Biochemist: This site on an archaeal acylphosphatase mixes exposed hydrophobic side chains, loop backbone and charged groups. How does a nanobody cover the greasy parts while compensating the polar ones for the water they lose?

The target is: MVQVRVKFYGIVQGVFFRANTKRKAREMGINGYVRNMPDGSVEAVFEGDEKKVKEIIDWCSTKIHMARVTNVDVKYENIEEFSDFEIRY

The starting nanobody is: QVQLVESGGGLVQAGGSLRLSCAASGYIPSDLNFGWFRQAPGKEREGVAAMLVEKGVLLYADSVKGRFTISRDKGKNTVYLQMDSLKPEDTATYYCAAYYTKYSDGEFVQWGQGTQVTVSS

Here is the predicted structure of the unmutated complex.
């Protein structure tokens, strides 16, 4: 069990990035949240199995239609025991 | 609130072309984005093309890049999707969407009714 905070940079807002991230996270049993940041990036917090968390980071970076991820910052954090995955505003 | 009506779908042979239209009416803010999405039976709705107004860019899914073109007629408030070199895998219901970047998570997206595109081999 890990918690990872990720910032996705590039063309990531206005392309349904958060909606796709939420759907995929719930499909994979990953908890946490995703939100748009004022600087134009998307921040996600993924909490779950480390292999699955690494998988969803790669998926968000490469498989969201119309999005273009140019850089990803990753930080491991302490577990908070999230119970679901939600979009935050 | 903007209203969207799609037209131009139909049956076409592989390799052919169609032009979809999305007529926008009502109040249309200058920062409103437009996009085309599609959904095939048994699949999730996927983004195809978008016009992001604030960034001034056009975006395409990799699967349609070079074959599809999104455009807009400023005078008629109509957004188009020109679809060339069509393939059977392009078969889907195509939806026009209008949305702000801030609210592109589904709930606050205005959708059209959809138009069916069927590409036969």
């Amino acid at each position: 069990m890990v918690q990872v905070r990720v910032k996705f940079y590039g063309i990531v807002q206005g392309v349904f990035f958060r909606a796709n991230t939420k759907r995929k996270a719930r499909e994979m049993g990953i908890n946490g949240y995703v939100r748009n940041m004022p600087d134009g990036s998307v921040e996600a917090v993924f909490e779950g199995d480390e292999k699955k968390v690494k998988e969803i980071i790669d998926w968000c970076s490469t498989k969201i239609h119309m999005a273009r991820v140019t850089n990803v910052d990753v930080k491991y954090e302490n577990i908070e025991e999230f119970s679901d995955f939600e979009i935050r505003y | 609130q903007v209203q969207l009506v799609e037209s131009g779908g139909g049956l076409v042979q592989a390799g052919g072309s169609l032009r979809l239209s999305c007529a926008a009416s009502g109040y249309i803010p200058s920062d409103l984005n437009f996009g085309w999405f599609r959904q095939a039976p048994g699949k999730e709705r996927e983004g195809v093309a978008a016009m992001l107004v604030e960034k001034g860019v056009l975006l395409y899914a990799d699967s349609v890049k070079g074959r599809f073109t999104i455009s807009r007629d400023k005078g008629k408030n109509t957004v188009y999707l020109q679809m060339d070199s069509l393939k059977p895998e392009d078969t889907a219901t195509y939806y026009c969407a209008a949305y702000y970047t801030k609210y592109s998570d589904g709930e606050f997206v205005q959708w059209g009714q959809g138009t069916q595109v069927t590409v036969s081999s």

Structural biologist: All the structures and binding outcomes here are computational predictions, not assay results. Numbering runs sequentially along each chain, without an antibody scheme. Each mutant of the binder is built on and compared with the reference, the best design so far.

Biochemist: Take E to D at position 107, in CDR3, where the glutamate has no lasting target contact. What is the consequence for binding?

Structural biologist: Predicted binding is essentially unaltered, so the reference stays. The aspartate finds no steady partner either, although binder Y60 gains a backbone hydrogen bond to target R68.

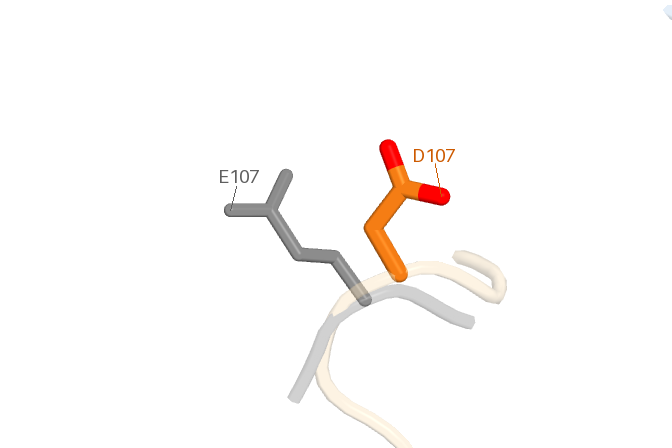
E to D at position 107, with the old side chain gray and the new orange; target residues, blue in close-ups, are too distant to appear. Each close-up shows one of several predicted models, with close polar atoms joined by dashes; the description keeps to bonds found in a majority of the models.

Biochemist: Next come L to R at position 52, in CDR2, and D to E at position 105, in CDR3. L52 rests on target G14, and D105 hydrogen-bonds to target Y89. Does this mutant bind less well?

Structural biologist: Yes, it is predicted to. No reliable pose emerges, so contacts cannot tell us which mutation is responsible.

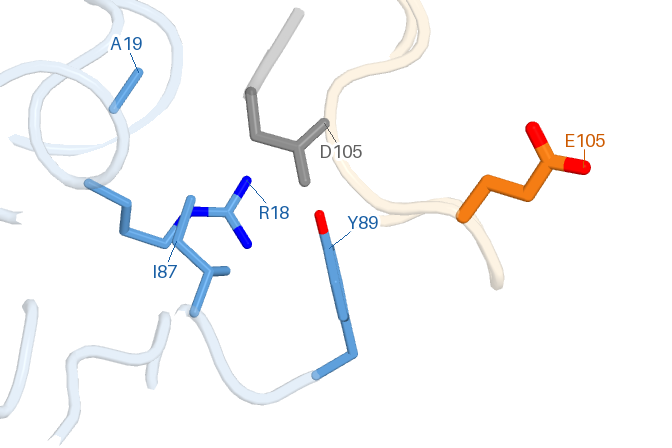
D to E at position 105, overlaid on the earlier pose, with target R18, A19, I87 and Y89.

Biochemist: Y99 in CDR3 lies against target G14 and F16 and hydrogen-bonds to the G14 backbone. With Y to D at position 99, would the binder hold more firmly?

Structural biologist: No, less firmly in the prediction, and its placement becomes uncertain. Aspartate probably lacks the reach and surface to replace the ring.

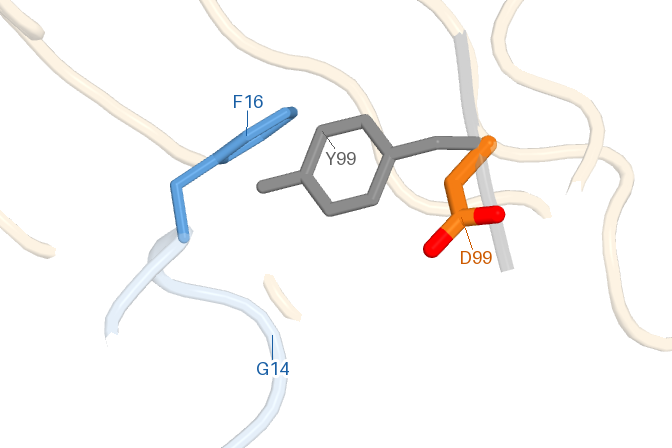
Y to D at position 99, overlaid on the earlier pose, with target G14 and F16.

Biochemist: The backbone of K102 in CDR3 hydrogen-bonds to target R18. How does predicted affinity change with K to Q at position 102?

Structural biologist: Predicted affinity holds steady, and lysine stays. Glutamine keeps the backbone bond and adds a hydrogen bond to target N36, while binder Y103 settles against target Y89, without evident benefit.

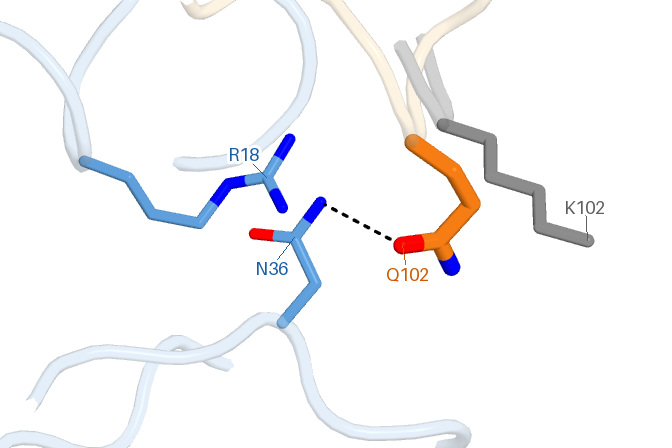
K to Q at position 102, with target R18 and N36.

Biochemist: L59 in CDR2 touches target I11. Is L to T at position 59 favourable?

Structural biologist: Yes, the predicted gain is large, and this becomes the reference. Threonine still touches I11 and hydrogen-bonds to the target M66 backbone; binder K55 also bonds to the target G10 backbone. The hydroxyl plausibly satisfies a polar group that leucine cannot.

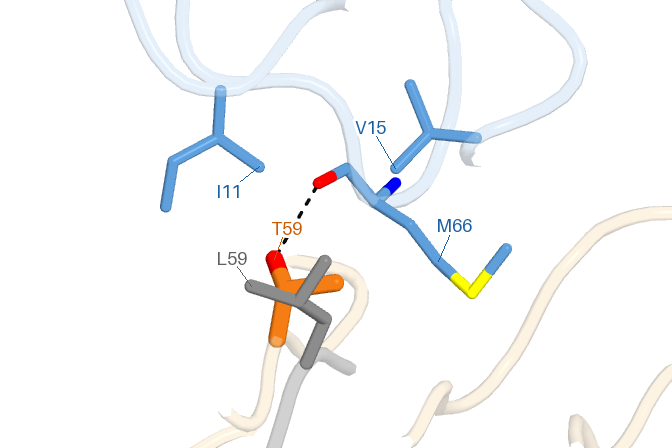
L to T at position 59, with target I11, V15 and M66.

Biochemist: In CDR3, Y103 grazes target R18 and Y89, and S104 sits against target F16. Summarise the effect of Y to D at position 103 with S to D at position 104.

Structural biologist: Predicted binding is enhanced, and both mutations carry forward. D103 only brushes F16. D104 nestles against target G14 and F16, hydrogen-bonds to the backbone of G14, V15 and F16, and forms a salt bridge with R18, though binder T101 loses its backbone bond to R18. Backbone amides beside an arginine should suit a carboxylate, but this pair alone cannot assign the credit.

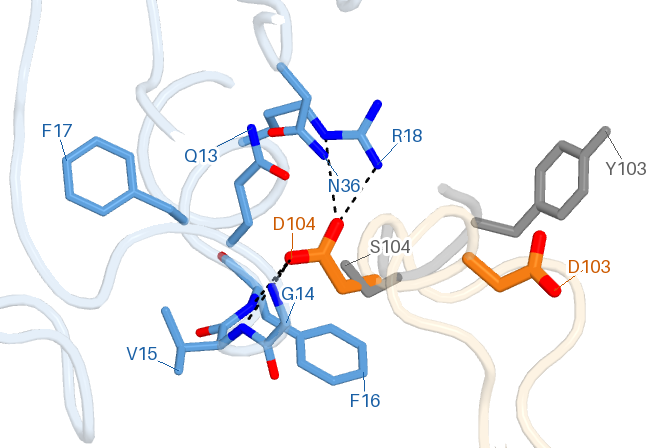
Y to D at position 103 and S to D at position 104, with target Q13 through R18 and N36.

Biochemist: T101 in CDR3 contacts target Q13 and G14, beside the loop that D104 grips. Does T to A at position 101 with D to P at position 104 weaken binding?

Structural biologist: Yes, predicted binding is far weaker. A101 has no stable contact, P104 touches only G14, and binder K102 loses its backbone bond to target R18. Proline has no carboxylate and restricts the backbone, either of which could add to the lost threonine packing.

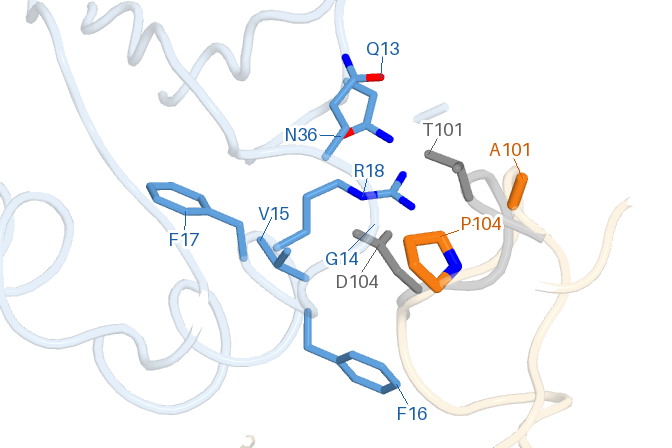
T to A at position 101 and D to P at position 104, with target Q13 through R18 and N36.

Biochemist: Suppose only that loop-gripping aspartate reverts, D to S at position 104. Would the hold be firmer?

Structural biologist: No, the modelled hold is less firm. Serine keeps the packing on target G14 and F16, but bonds only to the G14 backbone and has no salt bridge. Since binder D103 remains, this isolates a benefit from D104.

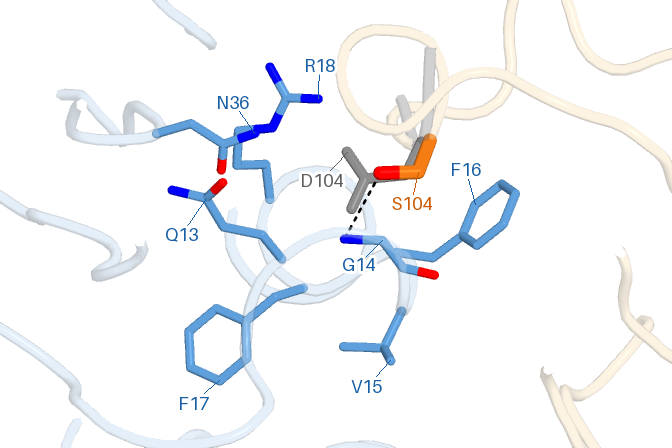
D to S at position 104, with target Q13 through R18 and N36.

Biochemist: Describe the effect of K to W at position 102 with G to R at position 106. In CDR3, K102 has its backbone bond to target R18, and G106 skims target F16.

Structural biologist: Predicted affinity falls. W102 keeps that bond, and R106 only grazes target F16 and A19. In the binder framework, E44 loses packing on target R23, while E46 and A61 lose contacts with target H65. The added bulk may shift how the nanobody sits.

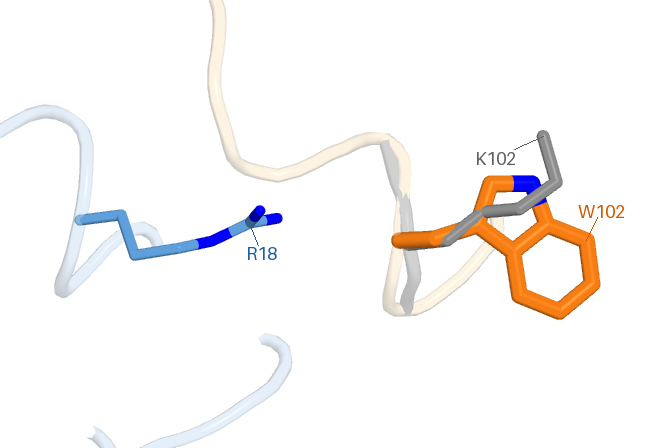
K to W at position 102, with target R18.

Biochemist: Is K to Y at position 102 with D to Y at position 104 favourable? Both old residues engage target R18, and D104 also binds the preceding loop.

Structural biologist: No, it is predicted to be unfavourable. Y102 scarcely reaches R18, Y104 lies against target R18, I87 and Y89, and binder D105 loses its bond to Y89. Aromatic packing seems a poor exchange for the carboxylate's bonds.

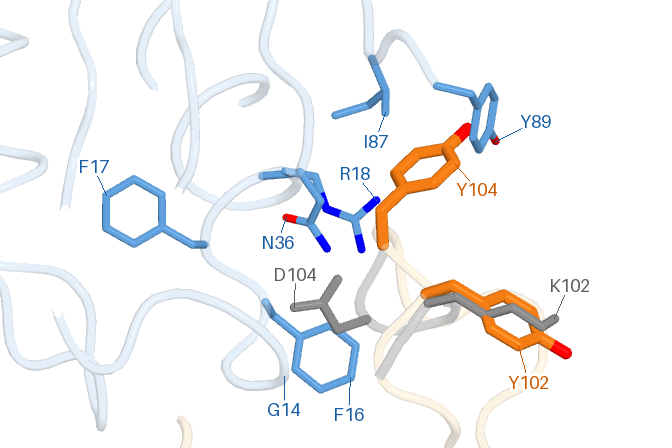
K to Y at position 102 and D to Y at position 104, with target residues including G14, F16, R18, I87 and Y89.

Biochemist: T59 now touches target I11 and M66 and bonds to the M66 backbone. Does the reversion, T to L at position 59, bind less well?

Structural biologist: Yes, less well by prediction. Leucine retains only I11, and binder D62 loses its salt bridge to target R68. That supports a role for hydrogen bonding at position 59.

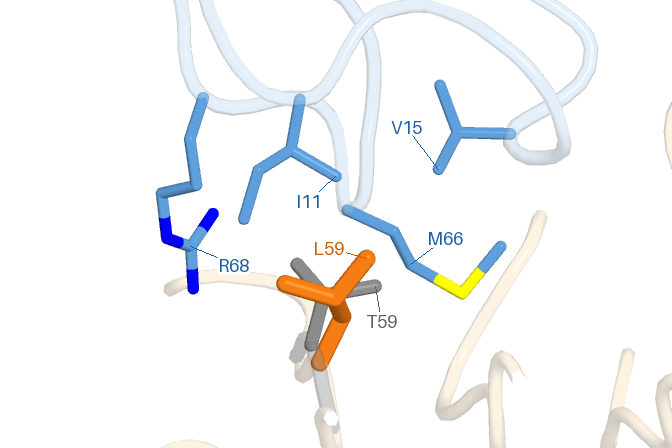
T to L at position 59, with target I11, V15, M66 and R68.

Biochemist: Would D to F at position 104, replacing the partner of target G14, V15, F16 and R18, give a firmer hold?

Structural biologist: No, the computed hold is far weaker. Phenylalanine contacts only target I87, and binder D105 loses its bond to target Y89. The ring cannot replace the polar bonds and is probably too large to sit where aspartate does.

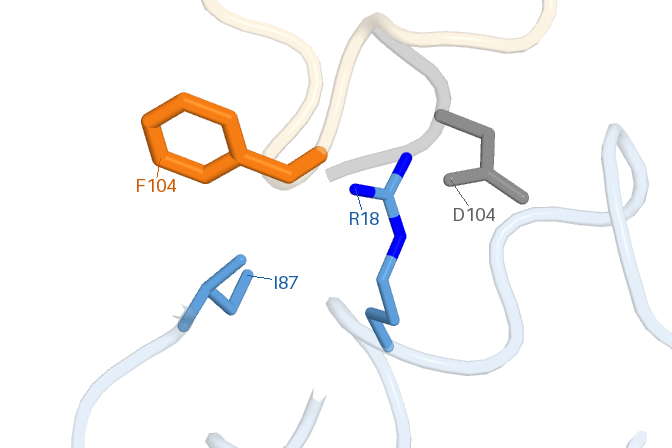
D to F at position 104, with the old binder overlaid on the new pose, beside target R18 and I87.

Biochemist: In CDR3, D105 touches and hydrogen-bonds to target Y89, while F108 has no persistent target contact. What follows from D to T at position 105 with F to N at position 108?

Structural biologist: Predicted affinity rises, making this the reference. T105 rests against target I87, and N108 has no steady partner. Threonine's methyl group may suit isoleucine, but the contributions of the two mutations cannot be separated.

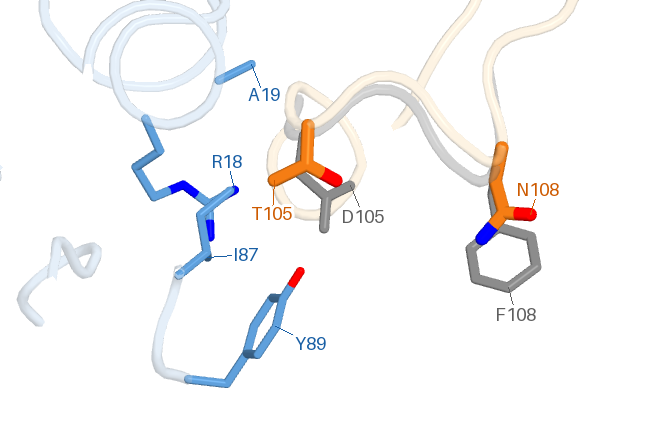
D to T at position 105 and F to N at position 108, with target R18, A19, I87 and Y89.

Biochemist: A50 in CDR2 sits against target M66, and D104 still holds the target loop and R18. Is A to R at position 50 with D to L at position 104 favourable?

Structural biologist: No, the prediction is strongly unfavourable, with no trustworthy pose. Arginine might crowd M66, and leucine cannot make aspartate's bonds, but both explanations are inference.

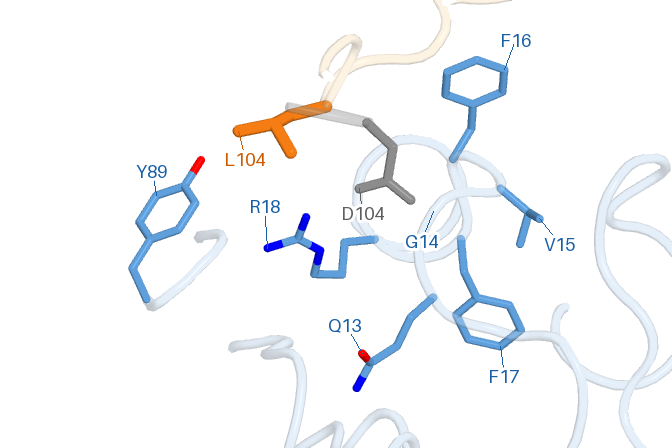
D to L at position 104, with target Q13 through R18 and Y89.

Biochemist: Y99 and V109 in CDR3 both contact target F16, and Y99 also binds target G14. Sum up Y to G at position 99 with V to T at position 109.

Structural biologist: Predicted binding is greatly reduced, and the complex cannot be placed with confidence. Removing the ring and making position 109 more polar probably strips hydrophobic cover from F16.

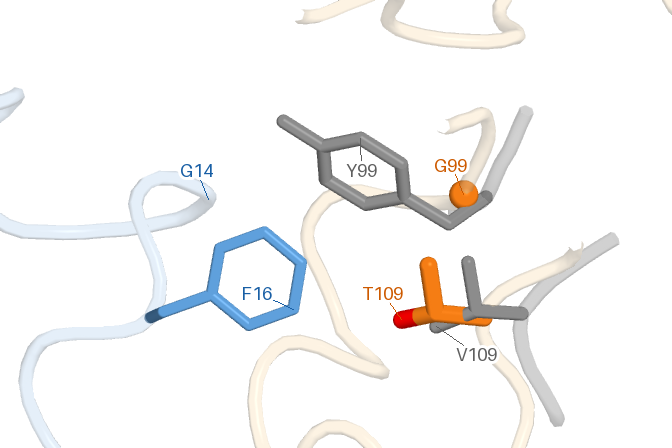
Y to G at position 99 and V to T at position 109, with target G14 and F16.

Biochemist: N33 in CDR1 brushes target G14, while T59 engages target I11 and M66. Does N to Q at position 33 with T to G at position 59 bind less well?

Structural biologist: Yes, it is expected to. Q33 still brushes G14, but G59 hardly reaches M66. Binder Y60 and D62 lose their bonds to target R68, although binder L52 gains contact with target V15. Losing threonine is the likelier cause, though it is not isolated here.

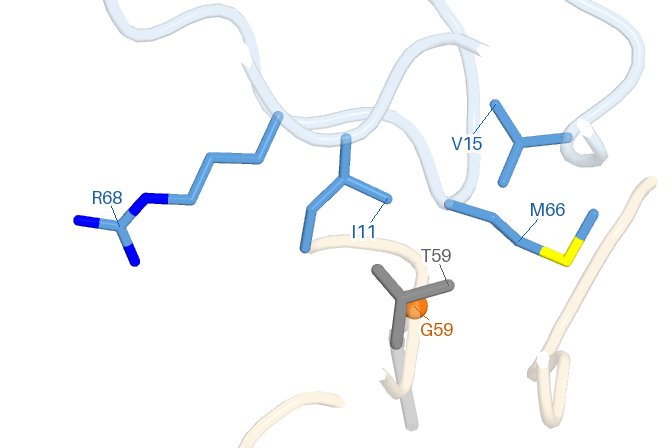
T to G at position 59, with target I11, V15, M66 and R68.

Biochemist: With D104 bonded to the target loop and V109 against target F16, would D to V at position 104 plus V to Y at position 109 tighten the hold?

Structural biologist: No, the predicted hold is much looser. V104 lies against target R18, I87 and Y89 without the loop bonds. Y109 touches F16, but binder Y99 no longer does, and binder T105 leaves I87. The larger ring may displace Y99, compounding the carboxylate's loss.

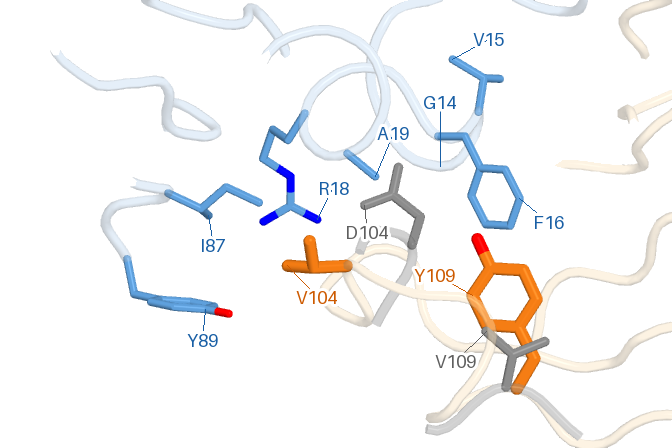
D to V at position 104 and V to Y at position 109, with target residues including F16, R18, I87 and Y89.

Biochemist: Is T to R at position 59 favourable, given threonine's packing on target I11 and M66 and its bond to the M66 backbone?

Structural biologist: It is predicted to be neutral, so threonine stays. Arginine keeps the packing and bonds to the backbone of target M66 and A67. Binder Y60 and D62 lose their bonds to target R68, but binder K65 no longer sits near that like charge. These changes may offset one another.

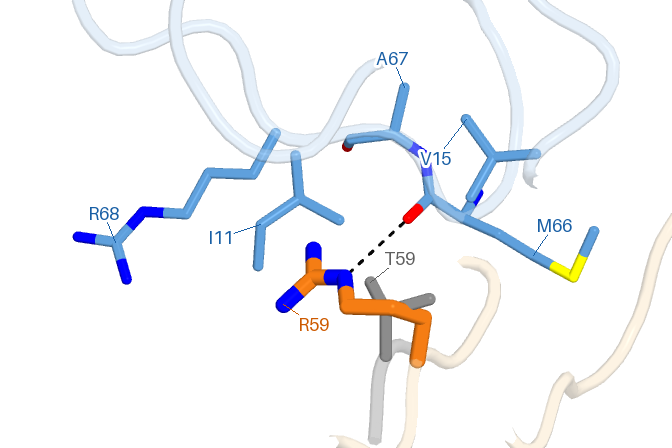
T to R at position 59, with target I11, V15, M66, A67 and R68.

Biochemist: Which design is best overall?

Structural biologist: The one carrying T59, D103, D104, T105 and N108. It is predicted to bind far better than the start, with a confidently modelled interface.

Its sequence is: QVQLVESGGGLVQAGGSLRLSCAASGYIPSDLNFGWFRQAPGKEREGVAAMLVEKGVLTYADSVKGRFTISRDKGKNTVYLQMDSLKPEDTATYYCAAYYTKDDTGENVQWGQGTQVTVSS

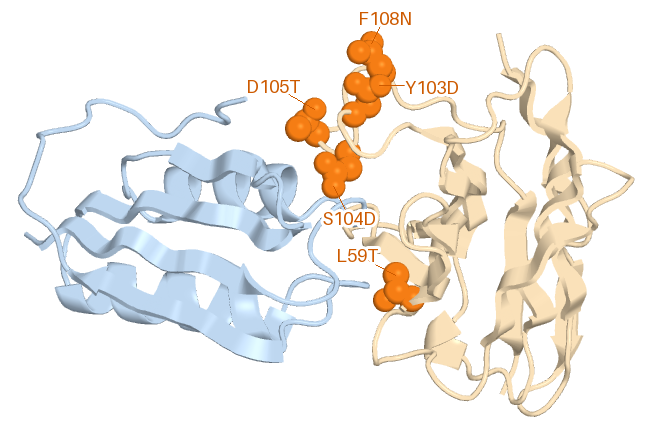
The final complex, with the target pale blue, the binder pale orange and side chains that differ from the start as orange spheres.

Biochemist: What does this target want from a binder?

Structural biologist: The predictions favour a small carboxylate at binder position 104, meeting target R18 and the backbone of G14, V15 and F16. At position 59 they favour a side chain that both packs and hydrogen-bonds to the target M66 backbone, as threonine and arginine do.

Around those polar anchors, binder F37, Y99 and V109 cover target F16, while binder F37 and A50 meet target M66. Binder T105 and N108 are favoured as a pair.

The predictions argue against serine or phenylalanine at 104, leucine at 59 and aspartate at 99. Every combination that removes D104 or Y99 also fares worse, as do those with an aromatic at 102, arginine at 50 or 52, or glycine at 59, though their individual effects remain unresolved.